# Designing a minibinder against a bacterial GYD domain-containing protein

A tyrosine stands on a helix of this bacterial GYD domain-containing protein, beside the exposed edge of a β-strand. A 76-residue minibinder is modelled against this site, laying its first helix on the target's helical surface and pairing its second strand with that edge. All structures and binding outcomes here come from computation rather than measurement.

Target sequence: MIFHITSQHDYESCEGTQEQRGEDVRPRSERQQWVEGNDKVKVIGAYGYQTQHRYYAIVEADDYADVQALFSAAGHIRAGEVEVVPVNDAIAKRKEFGEWGKYPV

Starting binder: GERVLTRRLELDADDDDASLERFFEDFLELYRELARDNGVDINDDNGNYSLRFKRKDGKYSAELTLVRVSDDDDDQ

Computed backbone of the complex, before any changes:
Amino acid sequence: MIFHITSQHDYESCEGTQEQRGEDVRPRSERQQWVEGNDKVKVIGAYGYQTQHRYYAIVEADDYADVQALFSAAGHIRAGEVEVVPVNDAIAKRKEFGEWGKYPV
Amino acid sequence: GERVLTRRLELDADDDDASLERFFEDFLELYRELARDNGVDINDDNGNYSLRFKRKDGKYSAELTLVRVSDDDDDQ
């Protein structure tokens, strides 16, 4: 099952802002490790709109609970707001129906 | 789709990690129960629900929105 995630960090709760103020936070490489996924969540794509402290992901998992666990452990829920929505894979469906590439460009 | 139900669960932000884990477990139980009681298939990839988690004003909140999908919502 495919999920779309939007993560919006709040300025005061973002670990990058806290680090700039000299606060004791996790290393950046550890904070970003979530993009590798885990044994229950495959990260298909992970993208950042850094100037707005906003992140986007497309993931595959059997259950929303596994997705929530990944983003909770990554600190995204503590940092602001996270939305999780199940989505269909329109590219995969178009290929399954044999329609991919049938129209002139 | 037609919005069937919106439900929120809140917790104060001062809680430790164990309390936050229990909050998400309670939300998971609520989500599954509400989806079943409203006839929403949580295993359907047609966008039958949305989940929003946020921290604001010293509180964590989790919001479930359930959506009834009709035949006209299918983009296939």

Every change is made in the binder. Each round is compared with the reference, the best design so far, and only a predicted improvement is carried forward.

## The helix, strands and loops at the interface

Does L28F/D45G/Y60R push affinity up or down? Far down, by prediction. In the reference, binder L28 in the helix rests on target Y64 and A65, and Y60 in the third strand covers target I77 and R78. The binder's loop residue D45 bonds backbone to backbone with target N88 and forms a salt bridge with target K93. The variant cannot be placed reliably, and no single change can be blamed.

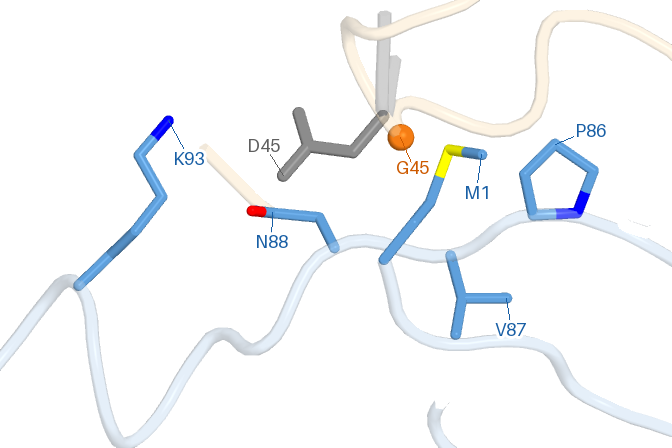
D45G near target M1, P86, V87, N88 and K93, with the old side chain in gray, the new in orange and target residues in blue. These views use one predicted model apiece and draw its polar contacts as dashes; some don't hold up in repeat predictions, and the text doesn't count them.

Is F27L/S50D/D75E worth synthesizing for tighter binding? No, it is predicted to bind worse. Binder F27 in the helix only grazes target Y64, S50 in the second strand brushes target V84 and V85, and D75 in the tail has no lasting partner. The variant's position on the target is uncertain, and these light contacts do not explain the loss.

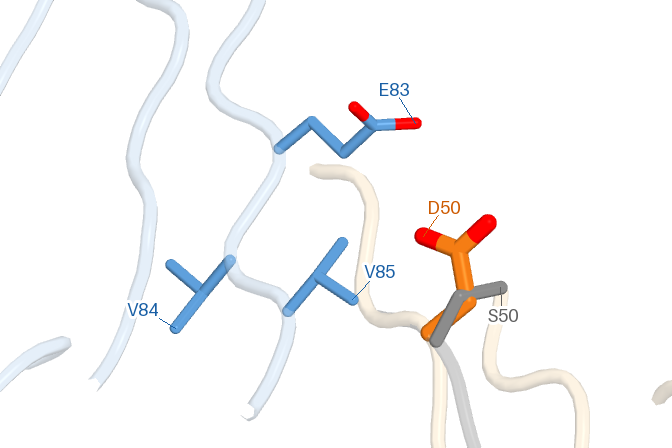
S50D beside target E83, V84 and V85.

How does I42M rate as a modification? Most likely neutral for predicted binding. Isoleucine and methionine at this binder loop position both just reach target M1, so one hydrophobic side chain replaces another at a marginal contact.

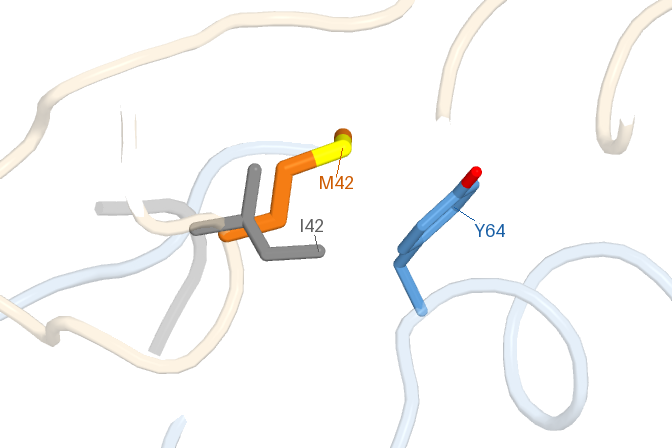
I42M with target Y64.

## Around the target's R78

What happens to binding with R55T? It is predicted to get much weaker. Binder R55, in the second strand, lies against target R78, hydrogen-bonds to target S13 and pairs its backbone with target G80. The variant has no dependable bound arrangement. Threonine keeps the backbone atoms, so arginine's lost reach is a plausible cause.

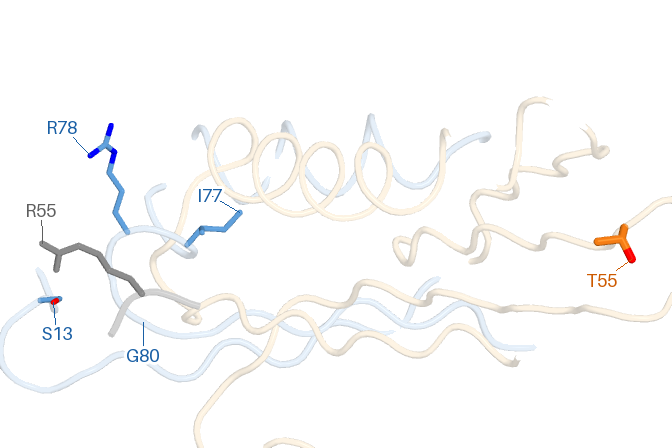
R55T laid onto the earlier design's pose, with target S13, I77, R78 and G80.

Would D17N move affinity up or down? Neither, the prediction suggests. The salt bridge from this binder helix position to target R78 becomes a hydrogen bond, and binder F53 picks up contact with target V84. A neutral polar partner seems to serve about as well as a charged one.

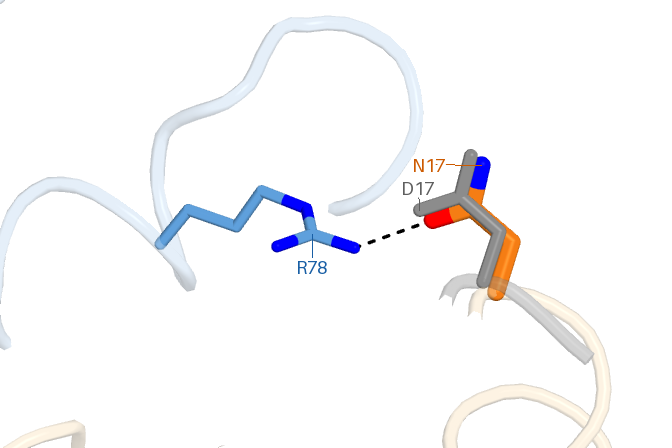
D17N next to target R78.

If tighter binding is the goal, is Y60D worth making? No, it is expected to bind far worse. Binder Y60 spreads its ring over target I77 and R78, whereas the aspartate variant finds no convincing fit. Although aspartate complements arginine's charge, it probably cannot replace that broad covering surface.

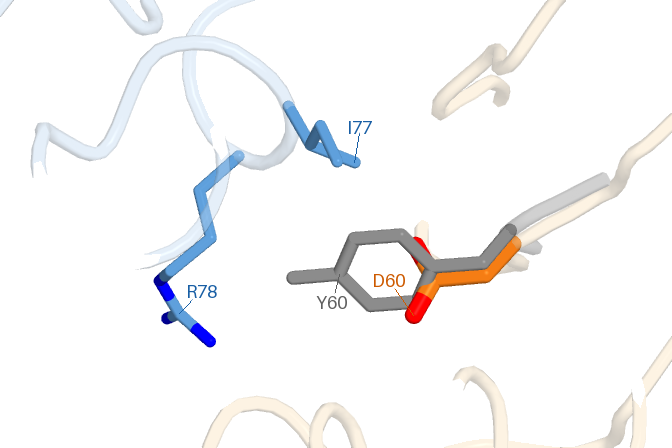
Y60D with target I77 and R78.

## The paired strand and the helix beside it

How should we rate F53L? Beneficial, according to the prediction, and it becomes the reference. Binder F53, in the second strand, touches target Y64, Q68 and I77. Leucine gives up Y64 but keeps the others and the backbone bond to target V82, while binder L28 gains contact with target Q68. The smaller side chain may let the neighboring helix settle more closely.

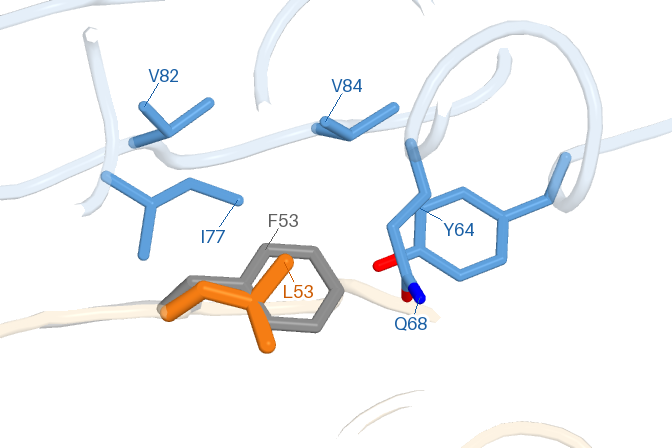
F53L among target Y64, Q68, I77, V82 and V84.

What does K54R do to binding? The modelled binding weakens. Lysine and arginine at this binder strand position both lie along target E81, and arginine adds a salt bridge to it. Meanwhile, a hydrogen bond that the reference makes from binder Y60 to target R78 disappears. An added charge pair does not guarantee a gain.

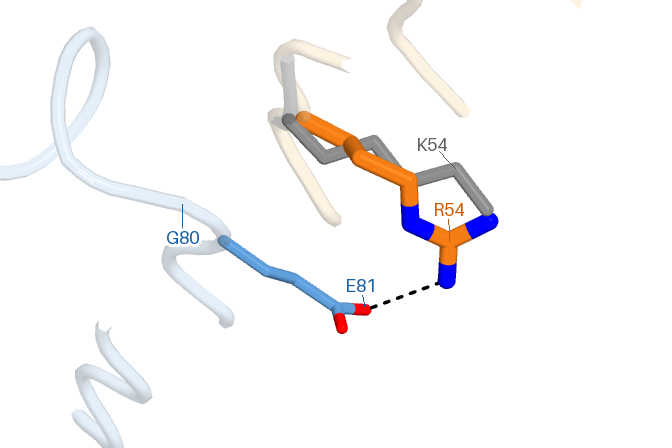
K54R beside target G80 and E81.

Does F24D raise or lower affinity? It lowers predicted affinity sharply. Binder F24, in the helix, sits against target Q68 and I77. Aspartate instead makes a hydrogen bond involving backbone with target Q68 and another with target S72, and binder Y60 loses its hold on target R78. In this setting, the polar bonds apparently do not repay the lost packing.

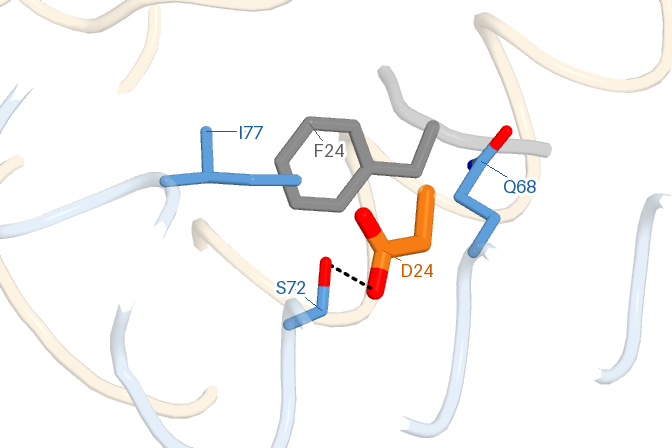
F24D with target Q68, S72 and I77.

Is the L51V variant worth synthesizing? Likely so: predicted binding improves, and it becomes the reference. Both residues at this binder strand position touch target Y64 and pair backbones with target V84. The contacts do not explain the gain, though valine's preference for β-strands may steady the pairing.

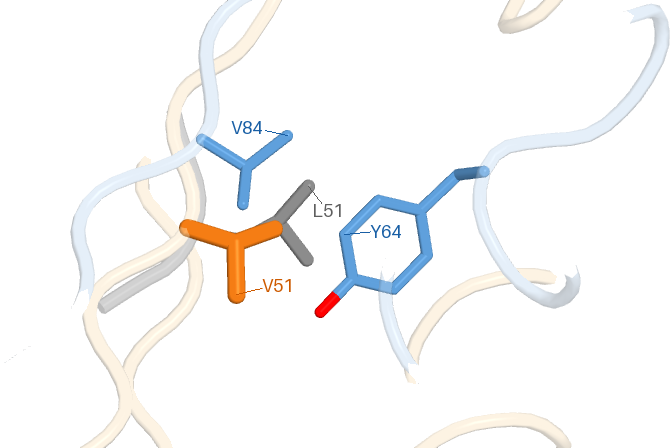
L51V with target Y64 and V84.

## The flanking loops and the strand edge

How does D44S rate? Most likely harmful to predicted binding. Aspartate and serine in this binder loop both skim target M1 and P86, so the contacts leave the decline unexplained.

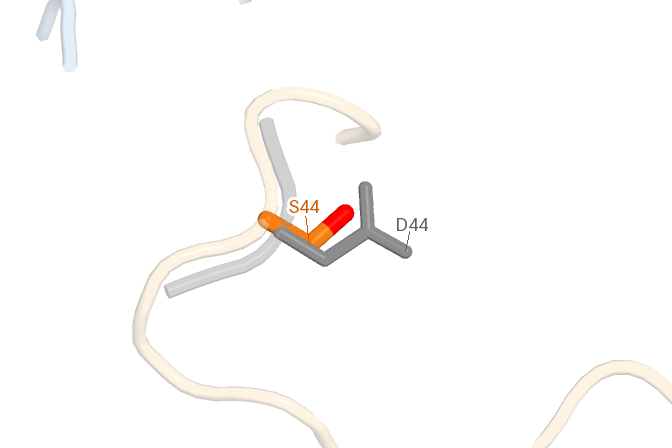
D44S, with no target residue close enough to draw.

What happens if we go with F24D/K54R/D73P? Predicted binding is roughly unchanged. Binder D24 trades the ring's packing for hydrogen bonds to target Q68 and S72, R54 stays along target E81, and P73 in the tail, like the aspartate before it, has no stable partner.

Elsewhere, binder L20 reaches target I77 and binder N43 bonds to the backbone of target Y64. The salt bridge from binder R32 to target D63 goes, as do the hydrogen bonds from binder D45 to target N88 and binder Y60 to target R78. These exchanges may offset the cost F24D showed alone on an earlier reference.

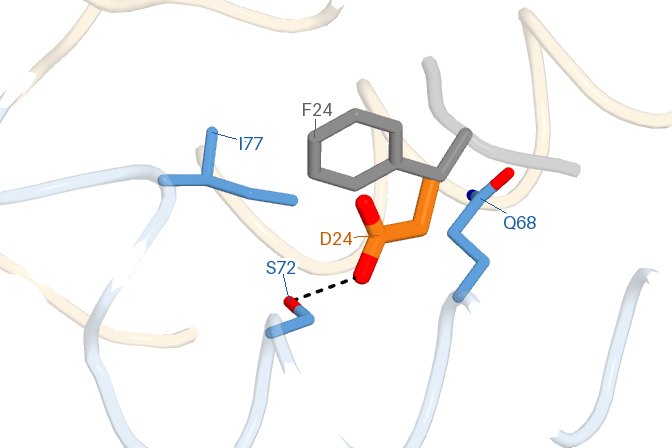
F24D, from the combined variant, with target Q68, S72 and I77.

With V51 now in the binder, does K54R alone send affinity up or down? Down, in the prediction. Arginine again adds a salt bridge to target E81 while keeping lysine's packing. No other contact is lost, so the interface offers no clear reason.

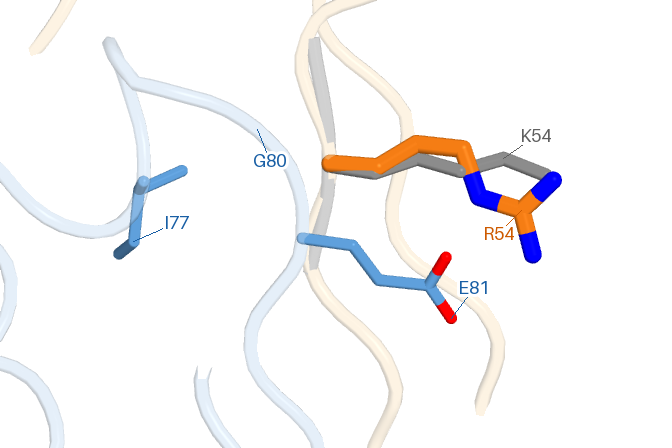
K54R near target I77, G80 and E81.

Would R52L/K54Y/Y60L be worth making for a tighter complex? No, its computed binding is far worse. In the binder's second strand, L52 touches target E83 but loses arginine's salt bridges to target E81 and E83, while Y54 still lies on target E81. Binder L60 lets go of target I77 and R78.

Binder L20 gains contact with target R78, but binder R55 loses it, and binder L53 parts from target Q68. Lost charge pairing and lost aromatic cover could both contribute.

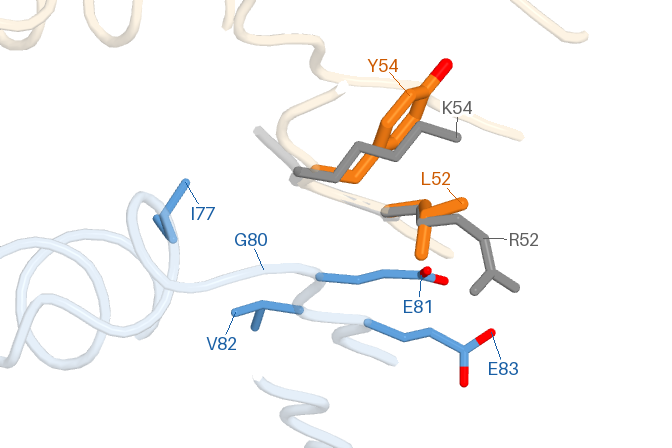
R52L/K54Y with target I77, G80, E81, V82 and E83.

How would you rate S70P? Probably harmful, as modelled. Neither residue in the binder's tail holds onto the target, yet the backbone bond between binder D45 and target N88 is lost. Proline restricts the chain, so the effect may be indirect.

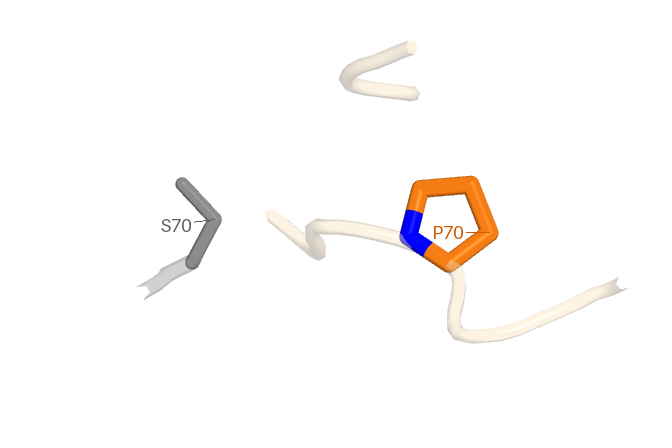
S70P with the old binder laid onto the new pose and no target residue near enough to draw.

## The helix face and the periphery

What becomes of binding with F24D/Y31F/D44S? It is predicted to improve, and this variant becomes the reference. Binder D24 again swaps packing for hydrogen bonds to target Q68 and S72. Further along the helix, F31 keeps tyrosine's contact with target Y64 without the hydroxyl, and loop residue S44 grazes target M1 but no longer P86.

Binder L20 meets target I77, and binder N43 touches target D63 and bonds to the backbone of target Y64. Binder R32, D45 and Y60 lose their polar links to target D63, N88 and R78, respectively. F24D and D44S each fared worse alone and Y31F is untested alone, so the credit belongs to the combination.

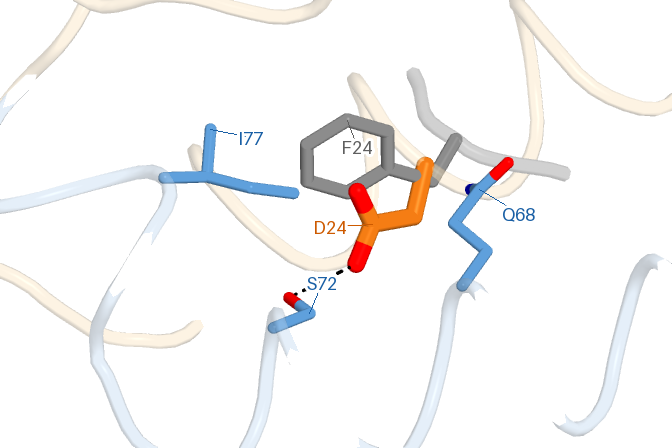
F24D, from the combined variant, against target Q68, S72 and I77.

On this reference, does K54R shift affinity up or down? In neither direction, the model suggests. Arginine adds its salt bridge to the existing contact with target E81, and binder D16 gains a hydrogen bond involving backbone with target R78. The extra bonds bring no evident benefit.

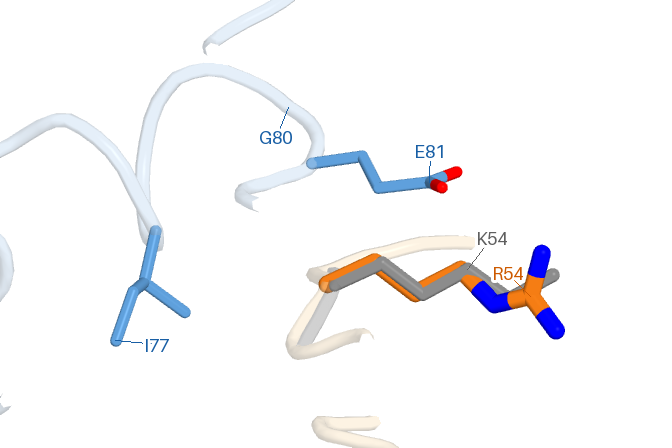
K54R alongside target I77, G80 and E81.

Is D12P/D45P/K59I worth synthesizing to tighten binding? Probably not, as predicted binding looks unchanged. Binder positions 12 and 59, in the first and third strands, have no lasting target contact before or after. Binder D45 by now only brushes target M1 and N88, and proline does likewise, so there is seemingly little to lose.

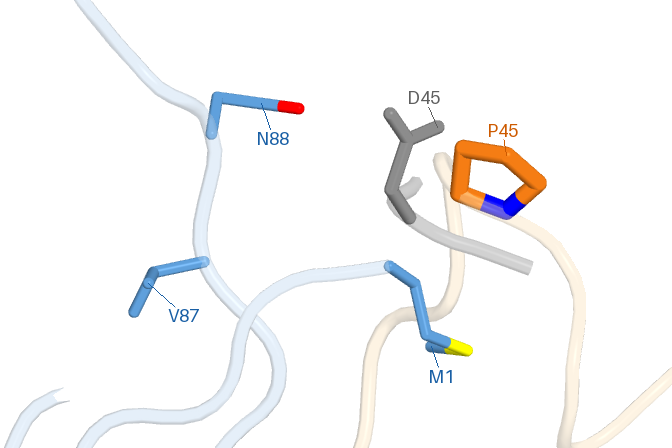
D45P near target M1, V87 and N88.

What about D12P by itself? Predicted binding stays about the same. Neither residue at this position in the binder's first strand engages the target, which fits the lack of effect.

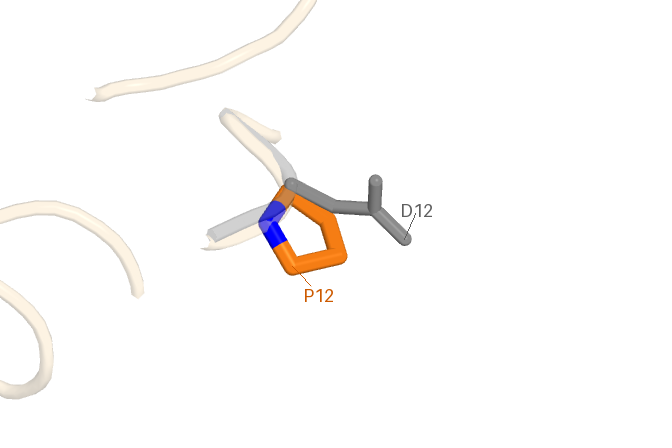
D12P, with no target residue within drawing distance.

## What this target wants from a binder

The best design carries F24D/Y31F/D44S/L51V/F53L. It is predicted to bind far better than the start, with a confidently modelled interface.

Final binder: GERVLTRRLELDADDDDASLERFDEDFLELFRELARDNGVDINSDNGNYSVRLKRKDGKYSAELTLVRVSDDDDDQ

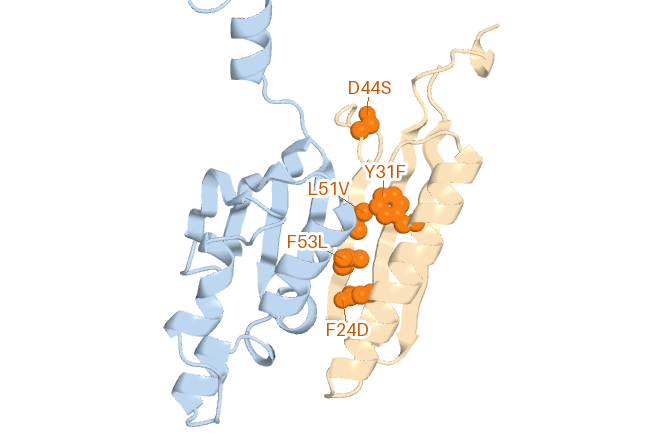
The final complex, with the target in pale blue, the binder in pale orange and side chains that differ from the start as orange spheres.

The predictions favor a binder strand paired with target G80, V82 and V84, carrying compact hydrophobic side chains: valine at binder position 51 and leucine at 53. Target Y64 is surrounded by binder F27, L28, F31, I42 and V51, while target I77 is covered by binder L20, L53 and Y60.

Around target R78, they favor a long arginine at binder position 55 and tyrosine at 60, with either aspartate or asparagine tolerated at 17. Binder R52 complements target E81 and E83, and lysine suffices at 54, where arginine never brings a gain.

They argue against shortening binder R55, replacing the ring of binder Y60 or putting proline at binder position 70. Aspartate at binder position 24 and serine at 44 are best avoided as lone changes, since the predictions favor them only together, alongside Y31F.